The binder, a nanobody, covers a surface of DNA topoisomerase IV from Bacteroidota that is built mostly of β-strands, with loops and a short helix alongside. Aromatic and aliphatic side chains lie there among polar and charged ones.

Target sequence: MRFFYLLLLLTLLSCYSTTRNCKDFKTGEFYSEVIIGDVLYKSTFSRSKNLQVEIYNKKTDSSQLRWINDCEVVFKTINPKNMAEQKDIHLKILTTTDSSYTYEYSYVGEIKKQKGIAYRVK

Starting nanobody: EVQLVESGGGLVQPGGSLTLSCAASGSVENIIKMAWYRQAPGKKRELVAGIDNDGSTNYMDSVKGRFTISRDNAKNSVYLQMNSLRAEDTAVYYCAAFVDLRLGFIIQYWGQGTLVTVSS

Predicted complex (target, then binder):
């Protein structure tokens, strides 16, 4: 009887898993919001399979995308202007809805991650 | 990566003054804002003051007129001048740097904190 209840508890833990549908967000038009220290940072971007064009503070720039798996992508700056822009950015999609996703990012190899949310635009 | 080192905390009497300093090192060229936060025991960490690259400042209401944030771009350092200190200002003060990794990929780095105690 006690072992039966332990097995039941293990199955209940499995019911907390969530479904991500990261493939739906590999292409499209989006805007993103990141809150850092009570400040909201917004940007808009278009994404295709291997390219993202970002608009931020009236500046436009492009990144080459390399998807490691369905939910993780590396951004490489096209035409980097300084040493900092030569560093690649790793982004991981954490959760999805039909029209939005949460994500985290950093320079590749850094442990500290920043989180944000992106919304599909029609 | 950015490293932040705070200094200048200590024990001070009510009505006294302190200057906190924070030096940034590492990949400092992409810092767009520096700020001071504080956390008292049992309370949430709260923004005290911030300074953007263009020199624009912001302050929480309870410190306006008493605290002044400033920076030295040559030293990649930010300072918090705290005047007319009150017991309610007792907290660990944290320096933060906001770094634009690229085109709106913003990340925040923290220092280890410096304790300010306002007590008789």
């Amino acid at each position: 009887m006690r072992f039966f209840y332990l097995l039941l508890l293990l199955t209940l833990l499995s019911c907390y898993s969530t479904t991500r549908n990261c493939k739906d967000f590999k292409t499209g038009e989006f805007y993103s919001e990141v809150i850092i220290g009570d400040v909201l940072y917004k940007s808009t971007f278009s994404r295709s399979k291997n390219l993202q064009v970002e608009i931020y503070n009236k500046k436009t720039d492009s990144s080459q995308l390399r998807w490691i798996n369905d939910c993780e992508v590396v951004f490489k700056t096209i035409n980097p202007k300084n040493m900092a822009e030569q560093k690649d950015i790793h982004l991981k999609i954490l959760t999805t809805t039909d029209s939005s996703y949460t994500y985290e990012y950093s320079y590749v190899g850094e442990i500290k991650k920043q989180k944000g949310i992106a919304y599909r635009v029609k | 990566e950015v490293q932040l080192v705070e200094s200048g905390g200590g024990l001070v009497q009510p009505g006294g003054s302190l200057t906190l300093s924070c030096a940034a090192s590492g990949s400092v060229e992409n810092i767009i804002k520096m700020a001071w936060y504080r956390q008292a025991p049992g309370k949430k960490r709260e923004l005290v003051a911030g300074i953007d690259n263009d020199g624009s400042t912001n302050y929480m209401d309870s410190v306006k007129g008493r605290f002044t944030i400033s920076r030295d771009n040559a030293k990649n350092s930010v300072y918090l001048q705290m005047n007319s200190l009150r017991a309610e200002d007792t907290a660990v003060y944290y320096c933060a740097a906001f770094v634009d990794l690229r085109l709106g990929f913003i990340i925040q780095y923290w220092g280890q904190g410096t304790l300010v105690t306002v007590s008789s």

All structures and binding outcomes here are computed, and none has been checked by experiment. Numbering is sequential along each chain, with no antibody scheme. Each design mutates the template, meaning the best binder so far.

## Design 1

Problem: What does Asn53Arg in CDR2 do?

Solution: Predicted binding is unchanged, and the template stays. Neither side chain makes a lasting contact with the target.

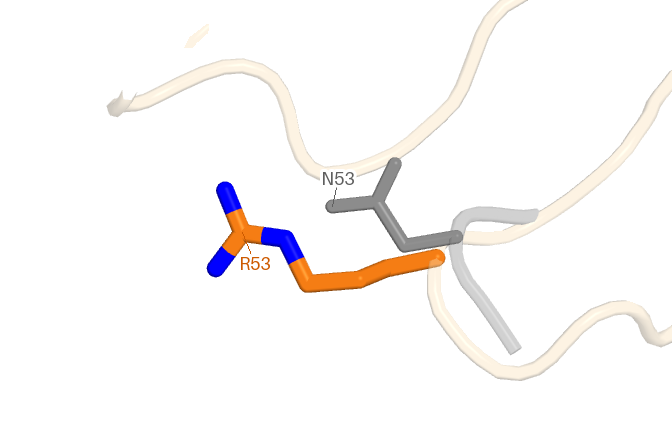
Asn53Arg, with the old side chain gray and the new orange; target residues, otherwise blue, are too distant to appear. Each close-up shows one of several predicted models, with close polar atoms joined by dashes; the text counts only contacts that most of the models share.

## Design 2

Problem: How does Arg102Gly in CDR3 fare?

Solution: Predicted binding is improved, and Gly102 joins the template. Arginine formed a salt bridge with target Asp61 and hydrogen bonds to Ser63 and Thr77, whereas glycine only grazes Glu85 and Ile89. Binder Leu103 now rests against target Ser63 and Phe75, suggesting that removing arginine lets its neighbor settle in.

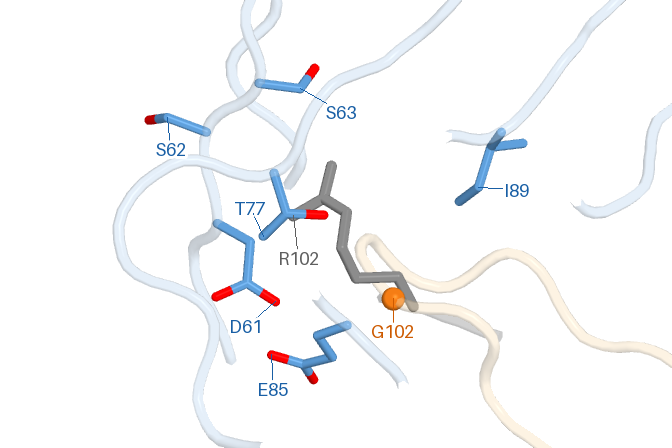
Arg102Gly with target Asp61, Ser63, Thr77, Glu85 and Ile89.

## Design 3

Problem: What follows from Leu103Ala + Gln108Leu in CDR3?

Solution: The pair is computed to be neutral and is dropped. Ala103 trades packing against target Asp61, Ser62, Ser63 and Phe75 for a backbone hydrogen bond to Asp61. Leu108 still touches target Ile36 and adds a backbone hydrogen bond to Lys112, so gains may offset losses.

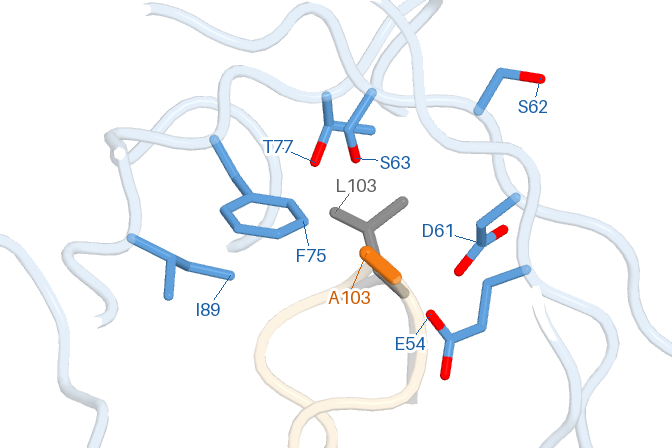
Leu103Ala with target Asp61, Ser62, Ser63 and Phe75.

## Design 4

Problem: What about Val28Thr + Lys33Val + Leu103Pro + Phe105Leu, spanning CDR1 and CDR3?

Solution: Predicted binding is greatly reduced, and no reliable complex emerges. The CDR1 positions had little target contact, while Leu103 and Phe105 both lay against target Phe75. Proline may distort CDR3, but no single mutation can be blamed.

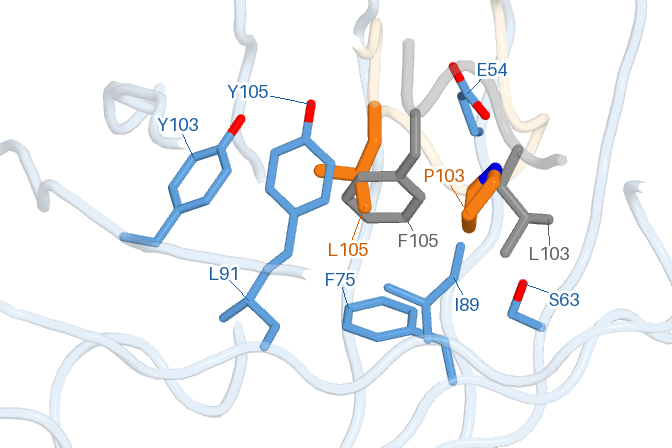
Leu103Pro + Phe105Leu with target Phe75, Ile89, Leu91 and Tyr105.

## Design 5

Problem: How does Asp100Tyr + Gln108Met in CDR3 compare with the template?

Solution: It is computed to be unfavorable. Asp100 hydrogen-bonded to target Tyr56; Tyr100 leans on that ring and bonds to Asp61. Met108 keeps target Ile36, adding Gly37 and a backbone hydrogen bond to Lys112. Binder Leu101 loses target Ser106, but the contacts do not clearly explain the decline.

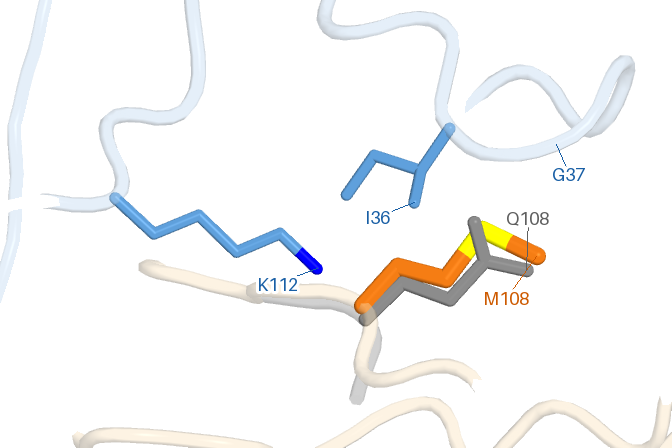
Gln108Met with target Ile36, Gly37 and Lys112.

## Design 6

Problem: What happens with Asp100Tyr + Phe105Leu?

Solution: Predicted binding is reduced. Tyr100 again meets target Tyr56 and Asp61. The smaller Leu105 retains target Ile89 and Tyr105 but no longer reaches Phe75 or Leu91. Either mutation could be responsible.

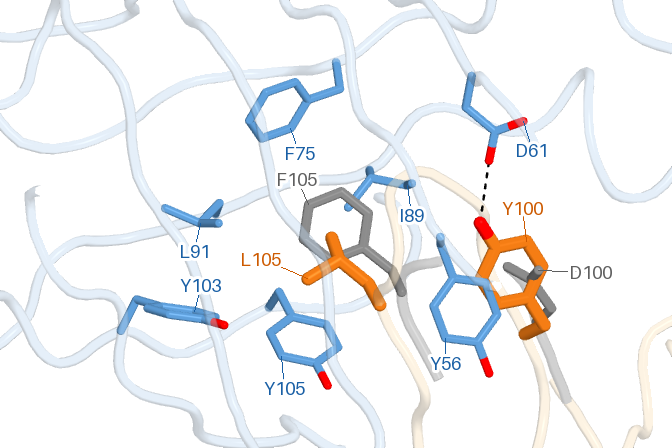
Asp100Tyr + Phe105Leu with target Tyr56, Asp61, Phe75 and Leu91.

## Design 7

Problem: What is the effect of Ser27Arg + Leu103Ile, in CDR1 and CDR3?

Solution: The pair is computed to be strongly unfavorable. Ser27 only brushed target Ala84 and Lys87. Arg27 hydrogen-bonds to the target's Met83 backbone but presses its positive charge against Lys87. Ile103 keeps most of leucine's contacts, so repulsion is a plausible cause, though isoleucine's branching may also matter.

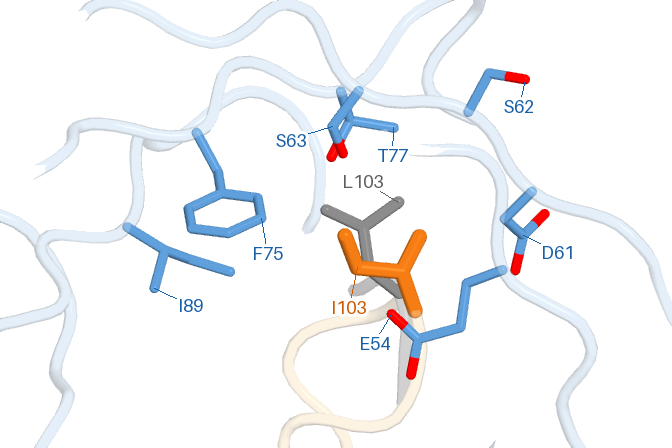
Leu103Ile with target Glu54, Asp61, Ser63 and Phe75.

## Design 8

Problem: What does Asp100Tyr do alone?

Solution: Predicted binding is reduced. Tyrosine again replaces the hydrogen bond to target Tyr56 with packing and bonds to Asp61. Meanwhile, binder Leu101 loses target Ser106, and binder Ile107 loses target Lys112 and Gln114. This template's loop may accommodate the larger ring poorly.

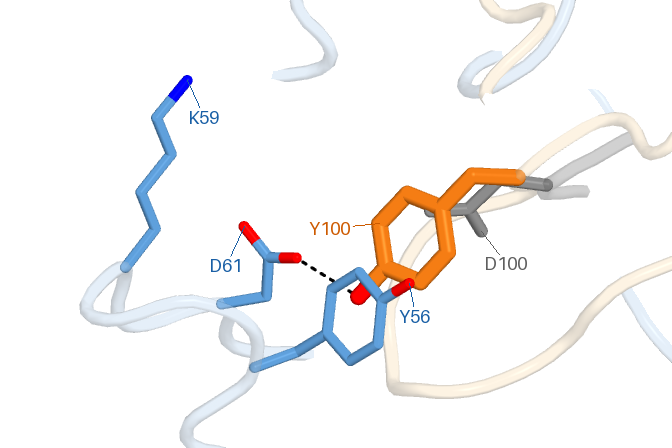
Asp100Tyr with target Tyr56, Lys59 and Asp61.

## Design 9

Problem: How does Leu101Ile + Phe105Leu in CDR3 turn out?

Solution: Predicted binding is unchanged, so the template stands. Ile101 keeps target Ile89, Tyr105 and Tyr107 but loses Ser106, while Leu105 gives up target Phe75 and Leu91. A new salt bridge from binder Asp100 to target Lys59 may compensate.

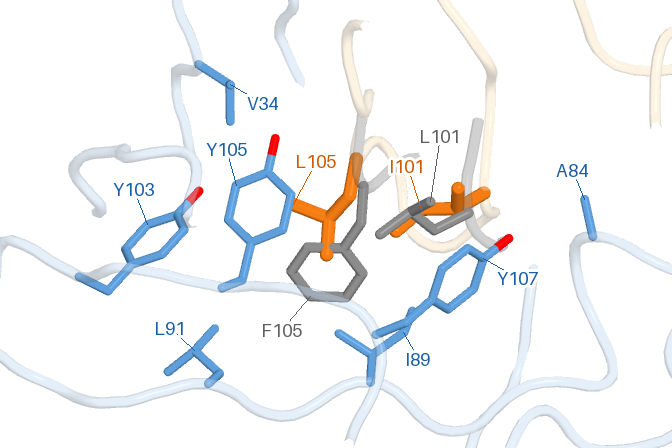
Leu101Ile + Phe105Leu with target Ile89, Leu91, Tyr105 and Tyr107.

## Design 10

Problem: What comes of Phe98Tyr + Leu103Phe in CDR3?

Solution: The combination is computed to be unfavorable. Tyr98 stays against target Ile36 and Tyr41, exchanging Gly37 for Val39. Phe103 keeps leucine's partners and adds target Thr77. The extra bulk may fit poorly, though the contacts show no clear cause.

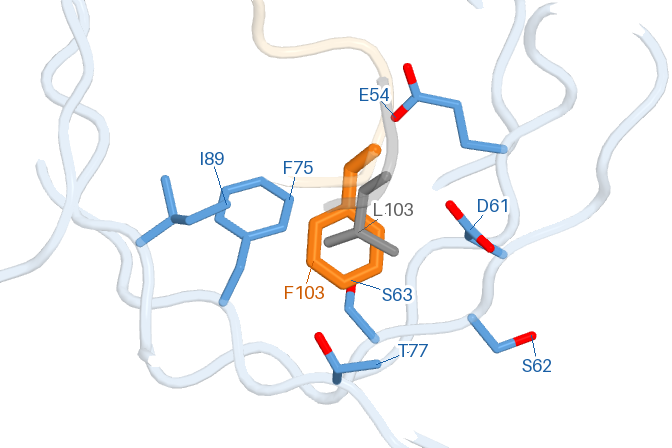
Leu103Phe with target Asp61, Ser63, Phe75 and Thr77.

## Design 11

Problem: What does Leu101Ile do by itself?

Solution: It leaves predicted binding unchanged and is not kept. Isoleucine holds target Ile89 and Tyr107 but loses Tyr105 and Ser106. Elsewhere, changes seem to balance: binder Asp100 gains a salt bridge to target Lys59, while binder Tyr109 loses its hydrogen bond to target Glu110.

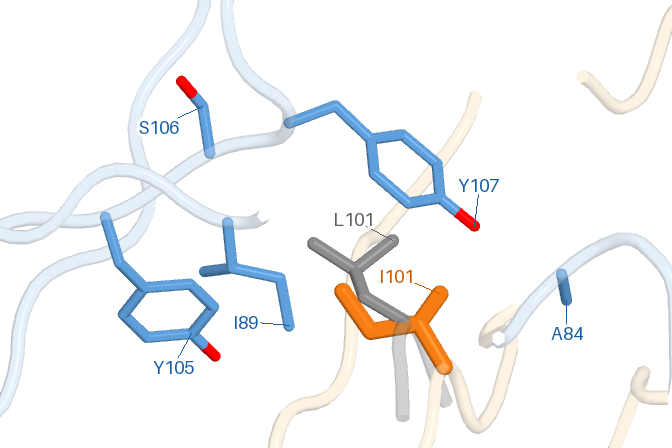
Leu101Ile with target Ile89, Tyr105, Ser106 and Tyr107.

## Design 12

Problem: How does Leu103Ser + Ile106Val in CDR3 fare?

Solution: Predicted binding is reduced. Val106 preserves packing with target Ile36 and Tyr41 and the backbone hydrogen bond to Tyr105. Ser103 hydrogen-bonds to target Asp61, Ser63 and Thr77 but leaves Phe75. Serine seems the likelier cause, since polar bonds may not repay the cost of shedding water.

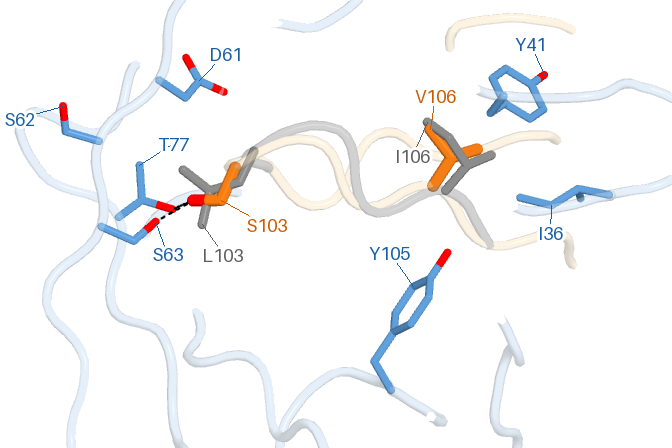
Leu103Ser + Ile106Val with target Ile36, Tyr41, Asp61, Ser63 and Thr77.

## Design 13

Problem: What follows from Ser27Asp + Gln108Met?

Solution: The pair is computed to be favorable, and both enter the template. Where serine made only glancing contact, Asp27 sits against target Ala84 and forms a salt bridge with Lys87, despite nearby Glu110. Met108 keeps target Ile36 and adds Gly37. Charge pairing would fit the opposite result with Arg27, though neither mutation is tested alone.

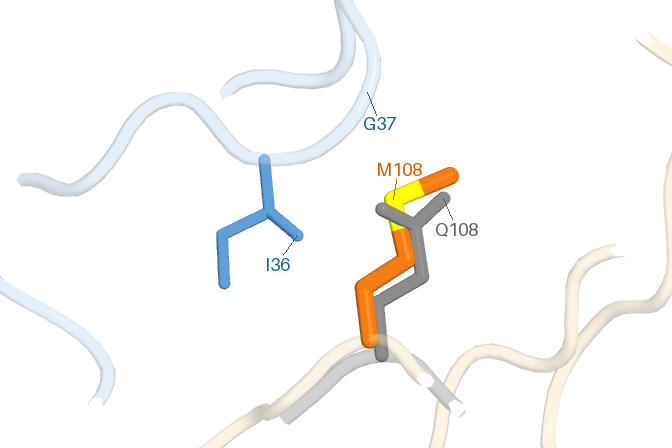
Gln108Met with target Ile36 and Gly37.

## Design 14

Problem: What happens with Phe98Leu + Asp100Tyr + Leu103Ala + Phe105Leu, all in CDR3?

Solution: Predicted binding is improved, making this the template. The binder shifts on the target. Leu98 keeps target Ile36 and Tyr41 and trades Gly37 for Val34. Where Asp100 now made little contact, Tyr100 lies against target Glu54 and Tyr56 and hydrogen-bonds to Asp61.

Ala103 leaves target Asp61, Ser62 and Ser63, retains Phe75 and bonds through its backbone to Glu54. Leu105 exchanges target Phe75 and Leu91 for Tyr103. Tyr100 was unfavorable alone, so smaller neighbors may make room for it, but the credit belongs to the set.

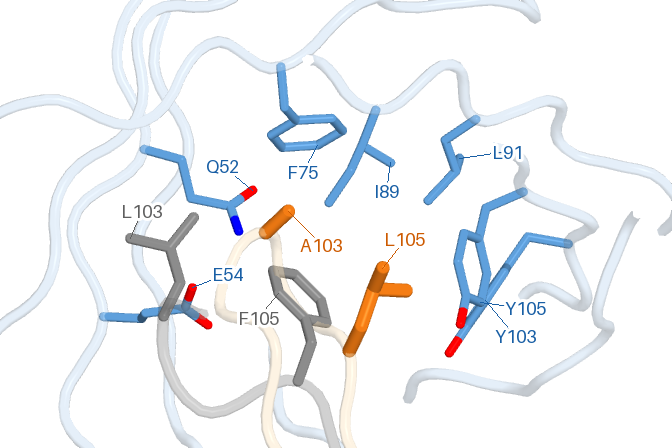
Leu103Ala + Phe105Leu with target Glu54, Phe75, Tyr103 and Tyr105, the old binder overlaid on the new pose.

## Design 15

Problem: How does Asn53Arg + Leu101Ile affect this template?

Solution: It is computed to be unfavorable, although each mutation was neutral earlier. Position 53 still lacks stable contact, and Ile101 adds target Ile89 and Tyr107 to Tyr105. As the pose moves, binder Asp27 loses target Ala84 and Tyr107, and binder Asn30 gains target Asn82 and Glu85. These exchanges leave the decline unexplained.

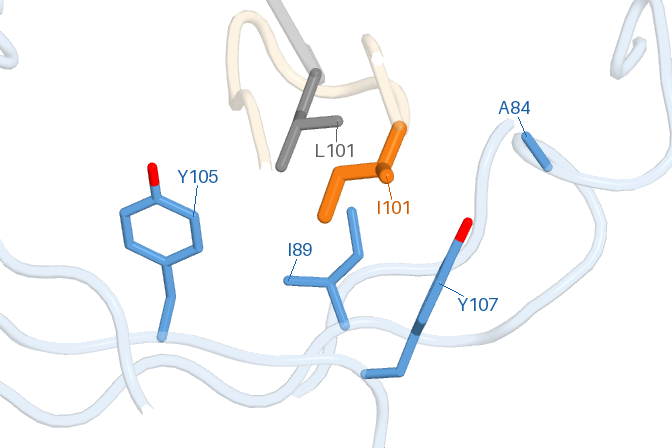
Leu101Ile with target Ala84, Ile89, Tyr105 and Tyr107.

## Design 16

Problem: What is the effect of Leu101Ile + Ile106Pro?

Solution: Predicted binding is improved, and both are kept. Ile101 moves from target Tyr105 to Ile89 and Tyr107. Pro106 retains target Val34 and Tyr41, loses Ser32 and Glu33, and gains a backbone hydrogen bond to Tyr105. The pose shifts, breaking binder Asp27's salt bridge while binder Asn30 bonds to target Asn82 and Glu85. Proline may stiffen the loop in a suitable shape, though its effect is not isolated.

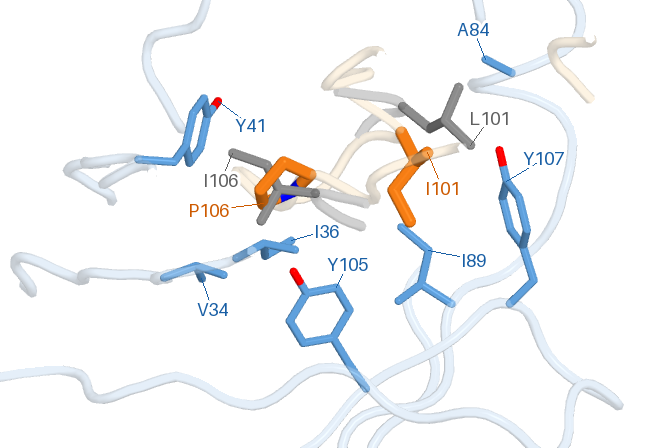
Leu101Ile + Ile106Pro with target Val34, Tyr41, Ile89 and Tyr107, the old binder overlaid on the new pose.

## What the predictions favor

Design 16 is the best overall, with a confidently modelled interface and predicted binding greatly improved over the start. It carries Ser27Asp + Phe98Leu + Asp100Tyr + Leu101Ile + Arg102Gly + Leu103Ala + Phe105Leu + Ile106Pro + Gln108Met.

Final sequence: EVQLVESGGGLVQPGGSLTLSCAASGDVENIIKMAWYRQAPGKKRELVAGIDNDGSTNYMDSVKGRFTISRDNAKNSVYLQMNSLRAEDTAVYYCAALVYIGAGLPIMYWGQGTLVTVSS

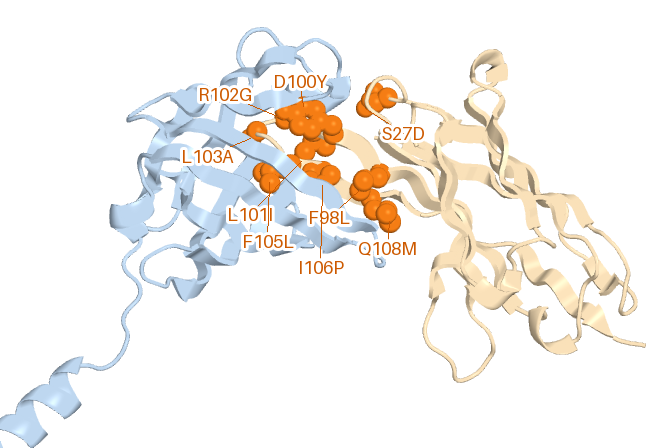
The final complex, target pale blue and binder pale orange, with mutated side chains as orange spheres.

The predictions favor an interface carried by a largely nonpolar CDR3. Binder Leu98 and Pro106 cover target Tyr41, Ile101 meets target Ile89 and Tyr107, Leu105 meets target Tyr103 and Tyr105, and Met108 meets target Ile36 and Val39. Glycine is preferred to arginine at binder position 102. Binder Tyr100 hydrogen-bonds to the target's acidic Glu54 and Asp61, but is favored only alongside smaller residues at 98, 103 and 105. In CDR1, the favored design has aspartate at 27, though its salt bridge is dispensable, and a hydrogen-bonding asparagine at 30.

The predictions argue against introducing Tyr100 alone. They also disfavor designs with arginine at binder position 27, or proline, serine, isoleucine or phenylalanine at 103, although each of these appears only with other mutations.